Antibody Fv design against a TACK-group HTH-type transcriptional regulator

A tyrosine on a β-strand, neighboured by a pair of lysines, is the landmark of this site on a helix-turn-helix (HTH) transcriptional regulator from TACK-group archaea. All structures and binding outcomes here came from computational prediction, not measurement.

Target sequence: MQSQSSIEEGKNIKKPQKAGIFEENGVLYVNGDEYIIRVTSALANSTRLFILKYIKEHESDVGEIADLIKQSKANASAQIKKLEEAGLIRTTYKPGQRGVKKITVSNVKQIVINLE

Starting Fv: VH: EVQLQQSGPELVQPGASVKISCKTSGYDFTRLAMHWVKQSHGKSLEWIGGIQVLFDDTSYKQSFKDKATLTVDKSSSTAYMELNSLTSEDSAVYYCATKNLGYWGQGTLVTVSA VL: DILLTQSPAILSVSPGERVSFSCRASQSDIDDLHWFQQRINGSPRLLIEYASTLVSGIPSRFSGSGSGTDFTLTINSVESEDIADYYCQQSDFEPPTFGSGTKLEIK

Predicted starting complex, target first:
């Protein structure tokens, strides 16, 4: 809720929020039809939802995800890409036993979709 | 059709800086990470770094952390790489490329004259 | 850094021949192994992703195989347009690295 200018509320006009996907403190804010469709489409798949929930507890590489969902590495990568394009996960490099390995992580706890 | 159009060749003096642009079209700029790759004459390709456009998250190969700066302008769908303190070792063709390196720019030749 | 060793440096074959390019990784657990073609004065072109998945729009004469540390790109029947440099690339470990390259020449 914006608290600007109670005197101007007679017009009931607010500046549009910037379209996009924004993350703050584990909350993903989604503004604009294109971005709403991107985020909701990413979630509207049982395999991707499972991947997202798994990654929140288990930082994983593409090989592990492929094994988990019993699909090829290319297919797993495509699922991961859709989640990443929506800002729901990130791909990053982290130190491990065998070097600095590419893994997927997610800090998103809550998604807020603004329909205005 | 996805296109990555890079700025033109640069001939510069040692110690100067150069900023290479990579203007994109044919896809949603915020969907893909942008990567930058160096290719010295007669040599293989070397990854410089990348930027996750949605959140402006950058990563760099360690040897380029003090050499290159990656930025984006979402309003113009353009990625930039600035190279500073140029030496003859920096003379190369520089490419921008999308995530998974499936779409590449045409390359930008940077020549550092001695 | 992960070293990708490509051998030989130059392959010289006749049109229609089958040719194979070798890429050996200095470390196992490579899943993100990709193959690129670069024609003279051209940008790299992705051919194969994840060792064996043919990219849409790439001719079926190209194929990839391998796992662990040993990976192979194969051209079933070489055509003149295949004159190029070929690179493997990994992105499982930071930094992502490219192989040394193999030049394909047509006799």
């Amino acid at each position: 809720m914006q608290s600007q200018s109670s005197i101007e509320e007679g017009k009931n006009i607010k500046k549009p929020q910037k379209a996009g996907i924004f993350e703050e403190n584990g909350v993903l804010y989604v503004n604009g039809d294109e971005y709403i469709i991107r985020v909701t489409s990413a979630l509207a798949n049982s395999t991707r939802l499972f991947i997202l929930k798994y990654i929140k507890e288990h930082e994983s590489d593409v090989g592990e995800i492929a094994d988990l969902i019993k699909q090829s590495k290319a297919n797993a990568s495509a699922q991961i890409k859709k989640l990443e394009e929506a800002g729901l996960i990130r791909t990053t490099y982290k130190p491990g036993q065998r070097g600095v390995k590419k893994i997927t992580v997610s800090n998103v706890k809550q998604i807020v979709i603004n329909l205005e | 059709e996805v296109q990555l159009q890079q700025s033109g060749p640069e001939l510069v003096q040692p110690g100067a800086s150069v900023k290479i642009s990579c203007k994109t079209s044919g896809y949603d700029f915020t969907r893909l990470a942008m990567h930058w790759v160096k290719q010295s004459h007669g040599k293989s390709l070397e990854w410089i770094g990348g930027i996750q456009v949605l959140f402006d998250d950058t990563s760099y190969k360690q040897s380029f952390k003090d050499k290159a700066t990656l930025t984006v302008d979402k309003s113009s769908s353009t990625a930039y790489m600035e190279l500073n303190s140029l030496t003859s070792e920096d003379s190369a063709v520089y490419y921008c490329a999308t995530k998974n390196l499936g779409y590449w720019g045409q390359g930008t030749l940077v020549t550092v004259s001695a | 850094d992960i070293l990708l060793t490509q051998s030989p440096a130059i392959l010289s074959v006749s049109p229609g021949e089958r040719v194979s390019f070798s890429c050996r990784a200095s470390q196992s657990d490579i899943d993100d192994l990709h193959w690129f073609q670069q024609r003279i004065n051209g940008s790299p072109r992705l051919l194969i992703e994840y060792a064996s998945t043919l990219v849409s729009g790439i001719p079926s004469r190209f194929s990839g195989s391998g796992s662990g540390t040993d990976f192979t790109l194969t051209i079933n029947s070489v055509e003149s347009e295949d004159i190029a440099d070929y690179y493997c690339q990994q992105s499982d470990f930071e930094p992502p690295t490219f192989g040394s390259g193999t030049k394909l020449e047509i006799k």

Binder residues are marked HC (heavy chain) or LC (light chain), and unmarked residues belong to the target. Numbering is sequential along each chain. Each candidate was made from, and compared with, the parent, meaning the best design up to that point.

1. Per the model, binding after HC R31Y/D57T fell sharply. In the parent, HC Arg31 (CDR-H1) formed a salt bridge with Glu85, and HC Asp57 (CDR-H2) formed another with Arg90. Neutral replacements could keep neither, a plausible reason why no reliable complex emerged.

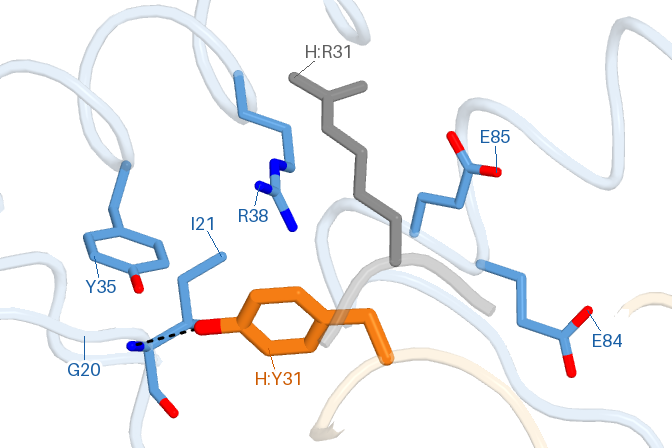
HC R31Y near target Arg38, Glu84 and Glu85, with the old side chain gray, the new one orange and target residues blue. Only one of the repeated predictions is pictured each time, with dashes for its possible hydrogen bonds; the discussion ignores those that don't recur across predictions.

2. The model said HC D28Y/LC T53I weakened the interface. HC Tyr28 lay against Arg38 but gave up the aspartate's salt bridge, and the hydrogen bond from HC Thr30 to Arg38 disappeared too. LC Ile53 (CDR-L2) met Ala74 just as threonine had, so suspicion fell on the lost charge.

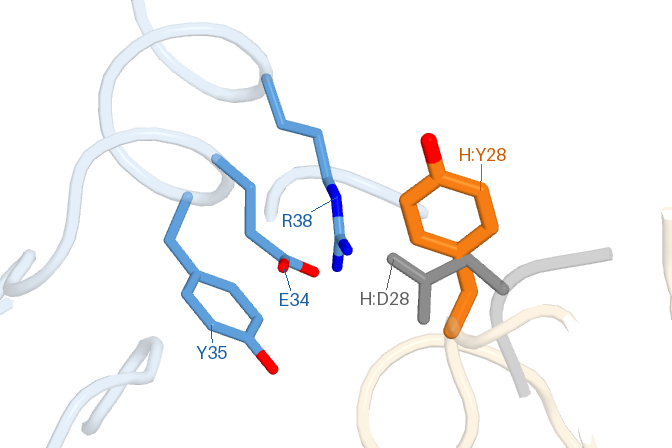
HC D28Y with target Glu34, Tyr35 and Arg38.

3. Were the binder to take on HC L32N/LC D29I, the predicted result would be a large loss of binding. HC Leu32 had only grazed Glu85, whereas LC Asp29 (CDR-L1) had a salt bridge to Arg98 and a backbone hydrogen bond to Lys101. The candidate could not be placed with confidence, perhaps because isoleucine offered this basic patch no countercharge.

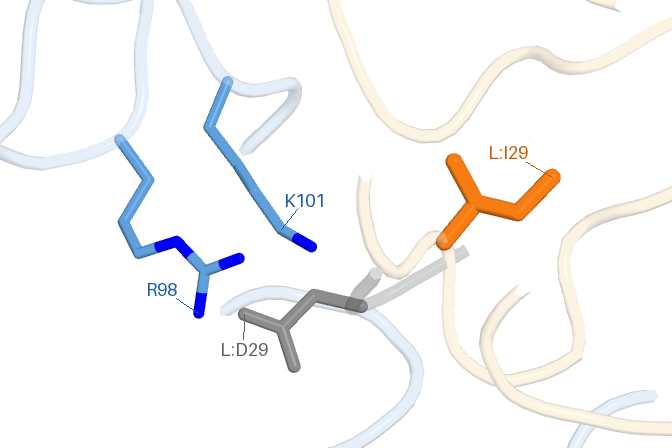
LC D29I with target Arg98 and Lys101.

4. HC L54T/LC S28R seemed to diminish predicted affinity greatly, leaving no dependable pose. HC Leu54 (CDR-H2) had rested on Ile21, and LC Ser28 had hydrogen-bonded to Arg98. Threonine offered less nonpolar surface, and the new arginine may have repelled Arg98.

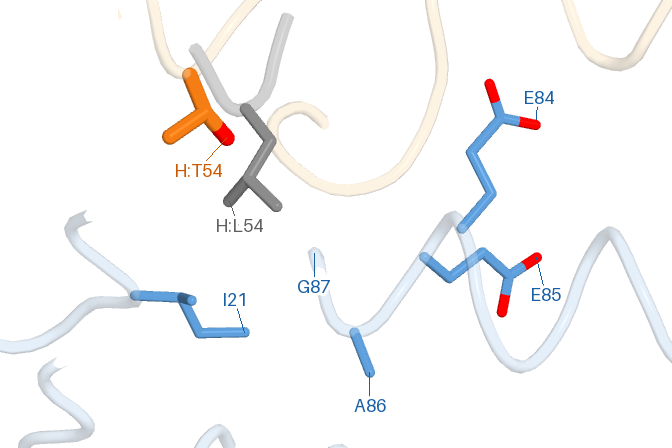
HC L54T with target Ile21, Glu84, Glu85 and Gly87.

5. HC F55I against the target: predicted to be strongly unfavorable. The ring of HC Phe55 (CDR-H2) had covered Ile21, Glu23 and Gly87. Isoleucine gave no credible complex, suggesting that hydrophobicity alone could not replace a broad, flat side chain.

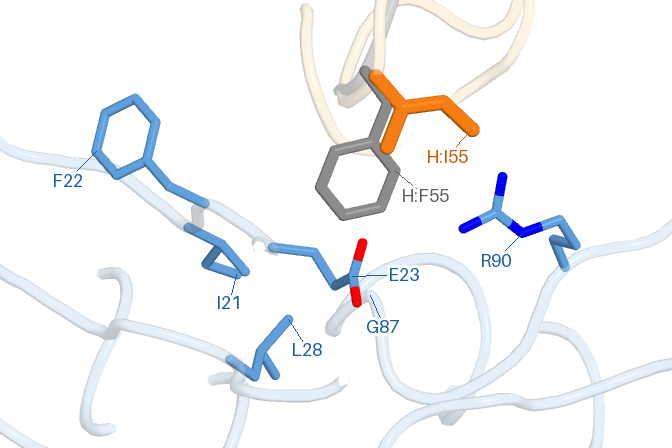
HC F55I with target Ile21, Glu23 and Gly87.

6. In the model, binding after HC R31H/L54Y dropped steeply, and the pose became uncertain. Histidine, shorter and mostly neutral, was unlikely to keep arginine's salt bridge to Glu85, while tyrosine put a bulkier ring where leucine had met Ile21. Either could have been responsible.

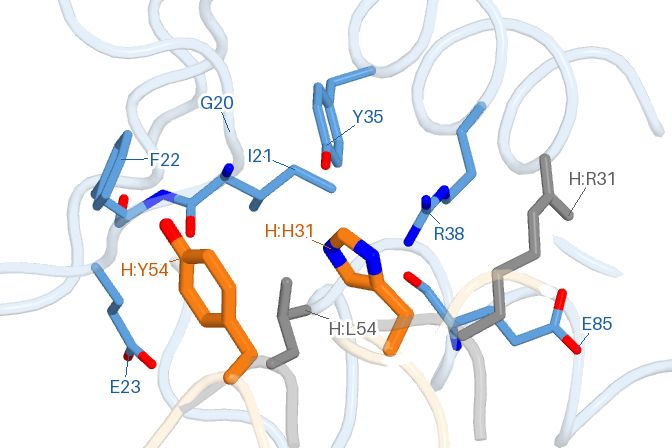
HC R31H and L54Y with target Ile21, Arg38 and Glu85.

7. The model said HC F55V/LC S28R badly weakened the interface. No trustworthy pose remained. Valine had even less reach than isoleucine across Ile21, Glu23 and Gly87, and arginine again replaced the serine that had bonded to Arg98.

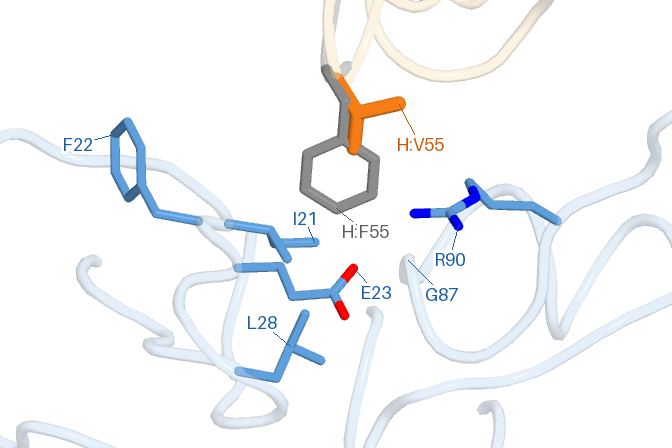
HC F55V with target Ile21, Glu23 and Gly87.

8. With LC F93D, the expected result was a severe loss of binding, with no settled pose. LC Phe93 (CDR-L3) had lain along Arg98, Gly99 and Lys101. Although these surroundings were basic, the position apparently needed a ring against their aliphatic stretches more than another acid.

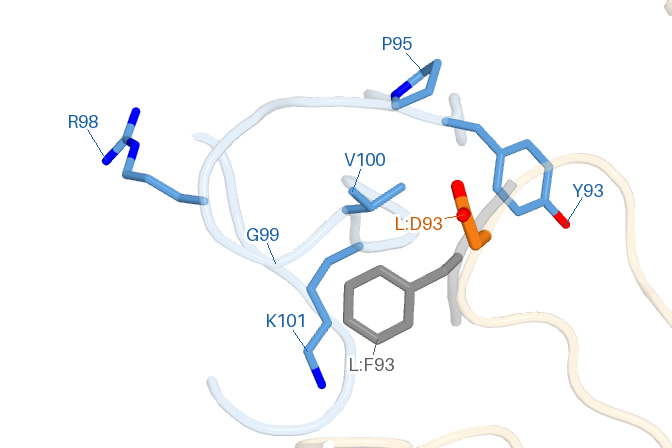
LC F93D with target Arg98, Gly99 and Lys101.

9. LC D92F appeared to cut modelled affinity sharply. LC Asp92 (CDR-L3) had made a salt bridge with Lys101 while its backbone paired with that of Lys102. Phenylalanine removed the charge and added bulk, and the Fv no longer docked convincingly.

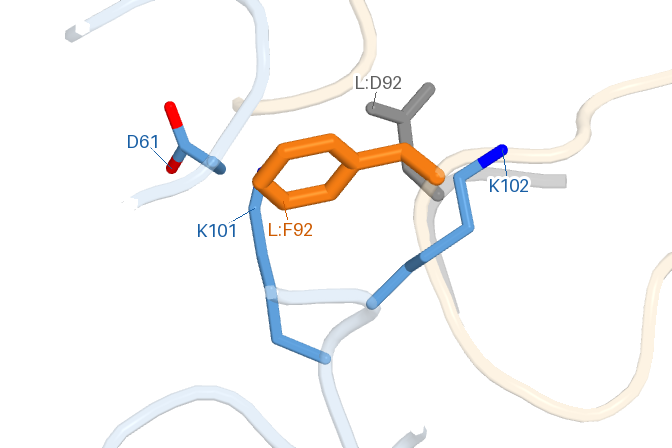
LC D92F with target Asp61, Lys101 and Lys102.

10. LC D92A against the target: strongly unfavorable in the prediction. Alanine also left no reliable pose despite its small size. Bulk therefore could not explain both results, and the missing carboxylate beside Lys101 was the likelier common cause.

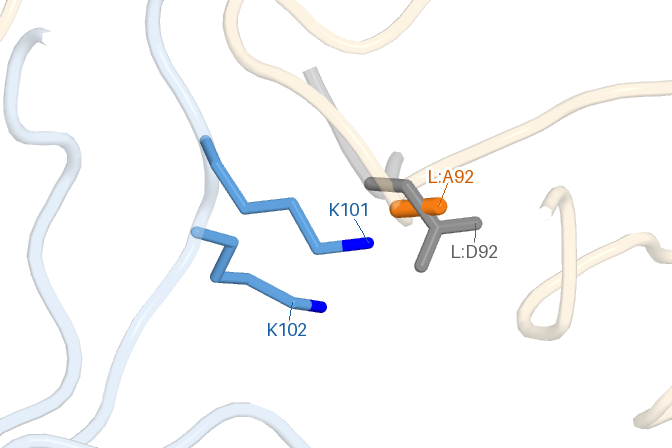
LC D92A with target Lys101 and Lys102.

11. Per the model, binding after LC D31E/Y50D declined. LC Glu31 (CDR-L1) kept the salt bridge to Lys73. LC Tyr50 (CDR-L2), however, had spread over Lys73, Ala74 and Ser77 and hydrogen-bonded to the serine, whereas aspartate merely brushed Lys73. A new salt bridge from LC Asp32 to Lys73 apparently could not offset this, or the loss of the one from LC Asp92 to Lys101.

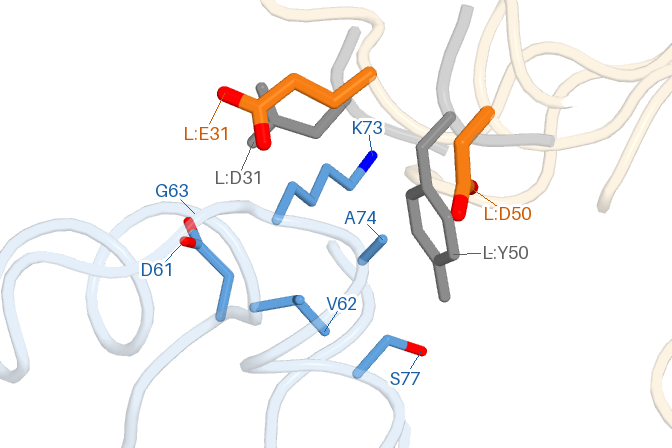
LC D31E and Y50D with target Lys73, Ala74 and Ser77.

12. The model said HC F55W strengthened the interface. Tryptophan kept phenylalanine's contacts with Ile21, Glu23 and Gly87 and extended to Phe22 and Arg90, while the backbone of LC Ser91 gained a hydrogen bond to Lys102. The wider ring probably covered this strand surface more fully. This candidate became the parent.

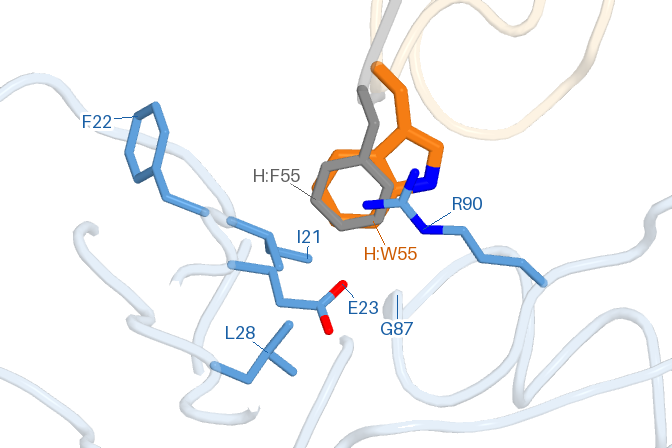
HC F55W with target Ile21, Phe22, Glu23, Gly87 and Arg90.

13. Were the binder to adopt LC S91V, the predicted result would be weaker binding. The backbone hydrogen bond at this CDR-L3 position switched from Lys102 to Tyr93, and LC Asp92 lost its salt bridge to Lys101. The branched valine may have nudged the loop out of place.

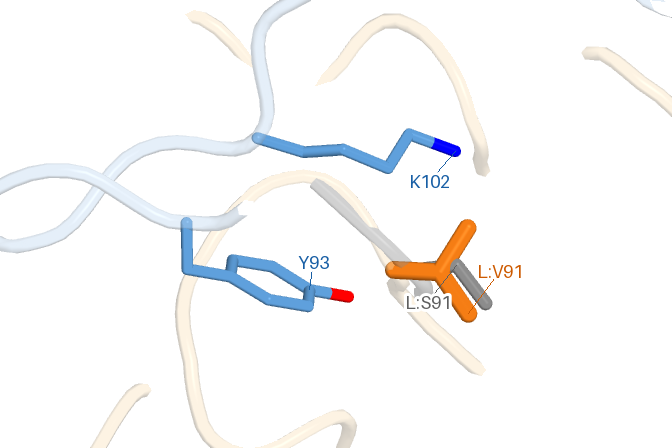
LC S91V with target Tyr93 and Lys102.

14. HC L54E/LC D31E seemed to reduce computed affinity drastically, and no reliable complex formed. LC Asp31 had paired with Lys73, a bond glutamate preserved in candidate 11. That made the other mutation more suspect, since it put an acid where HC Leu54 had lightly touched Ile21, Glu84 and Glu85.

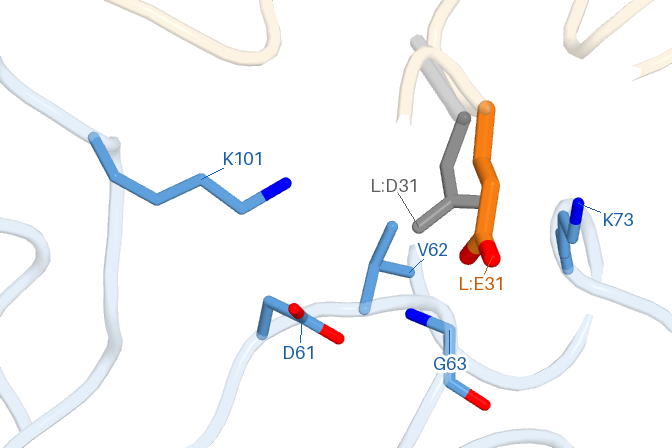
LC D31E with target Asp61, Val62 and Lys73.

15. HC D28E/LC Y50F against the target: predicted to be favorable. HC Glu28 kept the salt bridge to Arg38 and remained near the like-charged Glu34. LC Phe50 still covered Val62, Lys73, Ala74 and Ser77, without the hydrogen bond to Ser77. The hydroxyl thus looked dispensable, but the contacts did not explain the gain. Both mutations passed into the new parent.

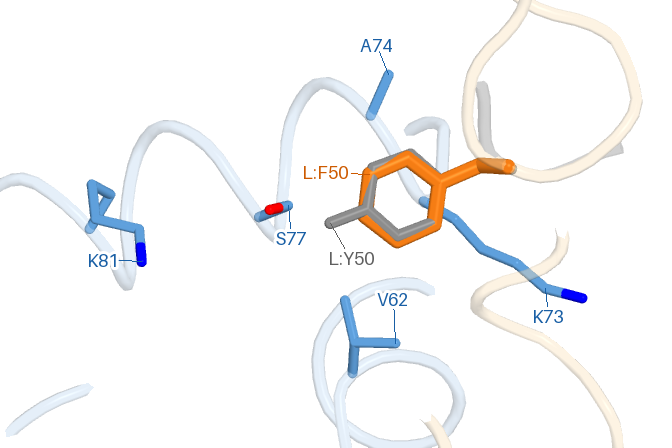
LC Y50F with target Val62, Lys73, Ala74 and Ser77.

16. Per the model, binding after HC K99P/LC E94L rose. LC Leu94 (CDR-L3) kept the glutamate's packing against Tyr93 and Val100 and its backbone bond to Val100, and leucine plausibly suited those neighbours better. Neither lysine nor proline at HC 99 (CDR-H3) touched the target consistently. New hydrogen bonds joined HC Tyr27 to Lys81 and Glu85, and LC Ser91 to Lys102. Neither mutation could be credited alone, and both were carried forward.

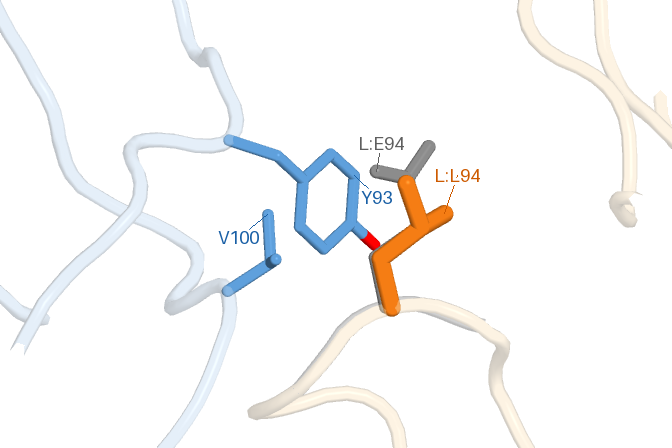
LC E94L with target Tyr93 and Val100.

17. The model said HC L54W/LC D31V greatly weakened the interface. The pose shifted, with HC Trp54 leaving leucine's place on Ile21 for Phe22 and Glu23. LC Val31 touched Val62 and Lys73 but lacked the salt bridge, and HC Tyr27 lost its bonds to Lys81 and Glu85. New contacts, including a salt bridge from LC Glu49 to Lys81, evidently did not compensate.

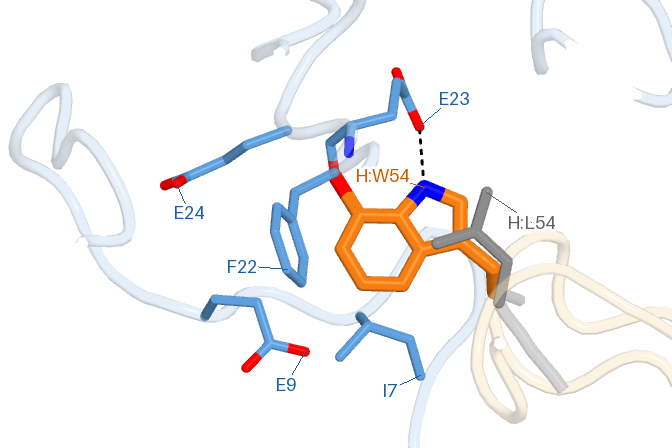
HC L54W with target Phe22, Glu23 and Glu24.

18. With HC Q52H/W55F, the expected result was a loss of binding. HC His52 (CDR-H2) leaned on Glu84 without glutamine's hydrogen bond. HC Phe55 reached Gly87 and Arg90 but let go of Ile21, Phe22 and Glu23, consistent with tryptophan's advantage in candidate 12.

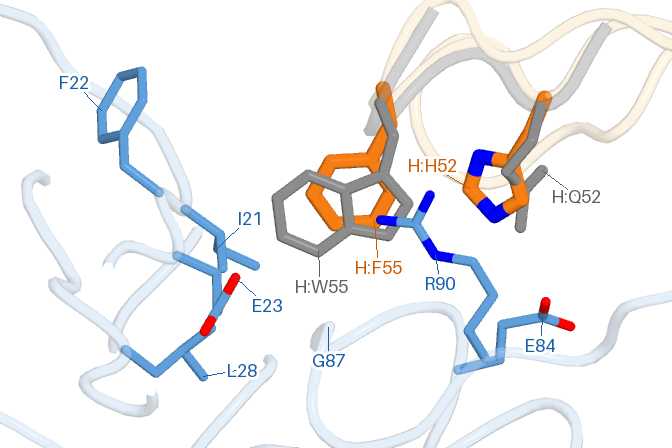
HC Q52H and W55F with target Ile21, Phe22, Glu23, Glu84, Gly87 and Arg90.

The best design overall was candidate 16, carrying HC D28E/F55W/K99P and LC Y50F/E94L. Its interface was modelled with confidence, and its predicted binding was far better than that of the starting Fv.

Final Fv: VH: EVQLQQSGPELVQPGASVKISCKTSGYEFTRLAMHWVKQSHGKSLEWIGGIQVLWDDTSYKQSFKDKATLTVDKSSSTAYMELNSLTSEDSAVYYCATPNLGYWGQGTLVTVSA VL: DILLTQSPAILSVSPGERVSFSCRASQSDIDDLHWFQQRINGSPRLLIEFASTLVSGIPSRFSGSGSGTDFTLTINSVESEDIADYYCQQSDFLPPTFGSGTKLEIK

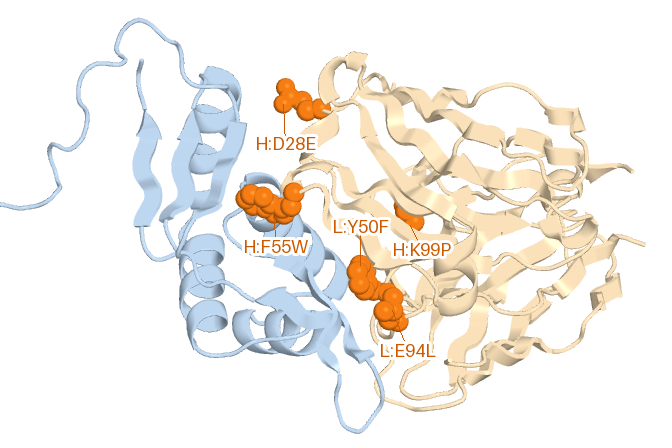
The final complex, with the target pale blue, the binder pale orange and side chains that differ from the start as orange spheres.

The predictions favored aromatic cover on three target surfaces: tryptophan at HC 55 across Ile21 to Glu23, Gly87 and Arg90; phenylalanine at LC 93 along Gly99 and Lys101; and a ring at LC 50 over Val62, Lys73, Ala74 and Ser77. Among the charges, the clearest preference was for aspartate at LC 92 facing Lys101, beside a small serine at LC 91.

Other preferences rested on paired mutations and were less certain. These were leucine at LC 94 against Tyr93 and Val100, leucine at HC 54 on Ile21, and glutamine at HC 52 for Glu84. The same applied to arginine at HC 31 for Glu85, and to acids at HC 28, HC 57, LC 29 and LC 31 for Arg38, Arg90, the Arg98/Lys101 patch and Lys73, respectively. The predictions argued against shrinking the rings or swapping them for acids, neutralizing salt-bridge partners, or placing a positive charge beside Arg98.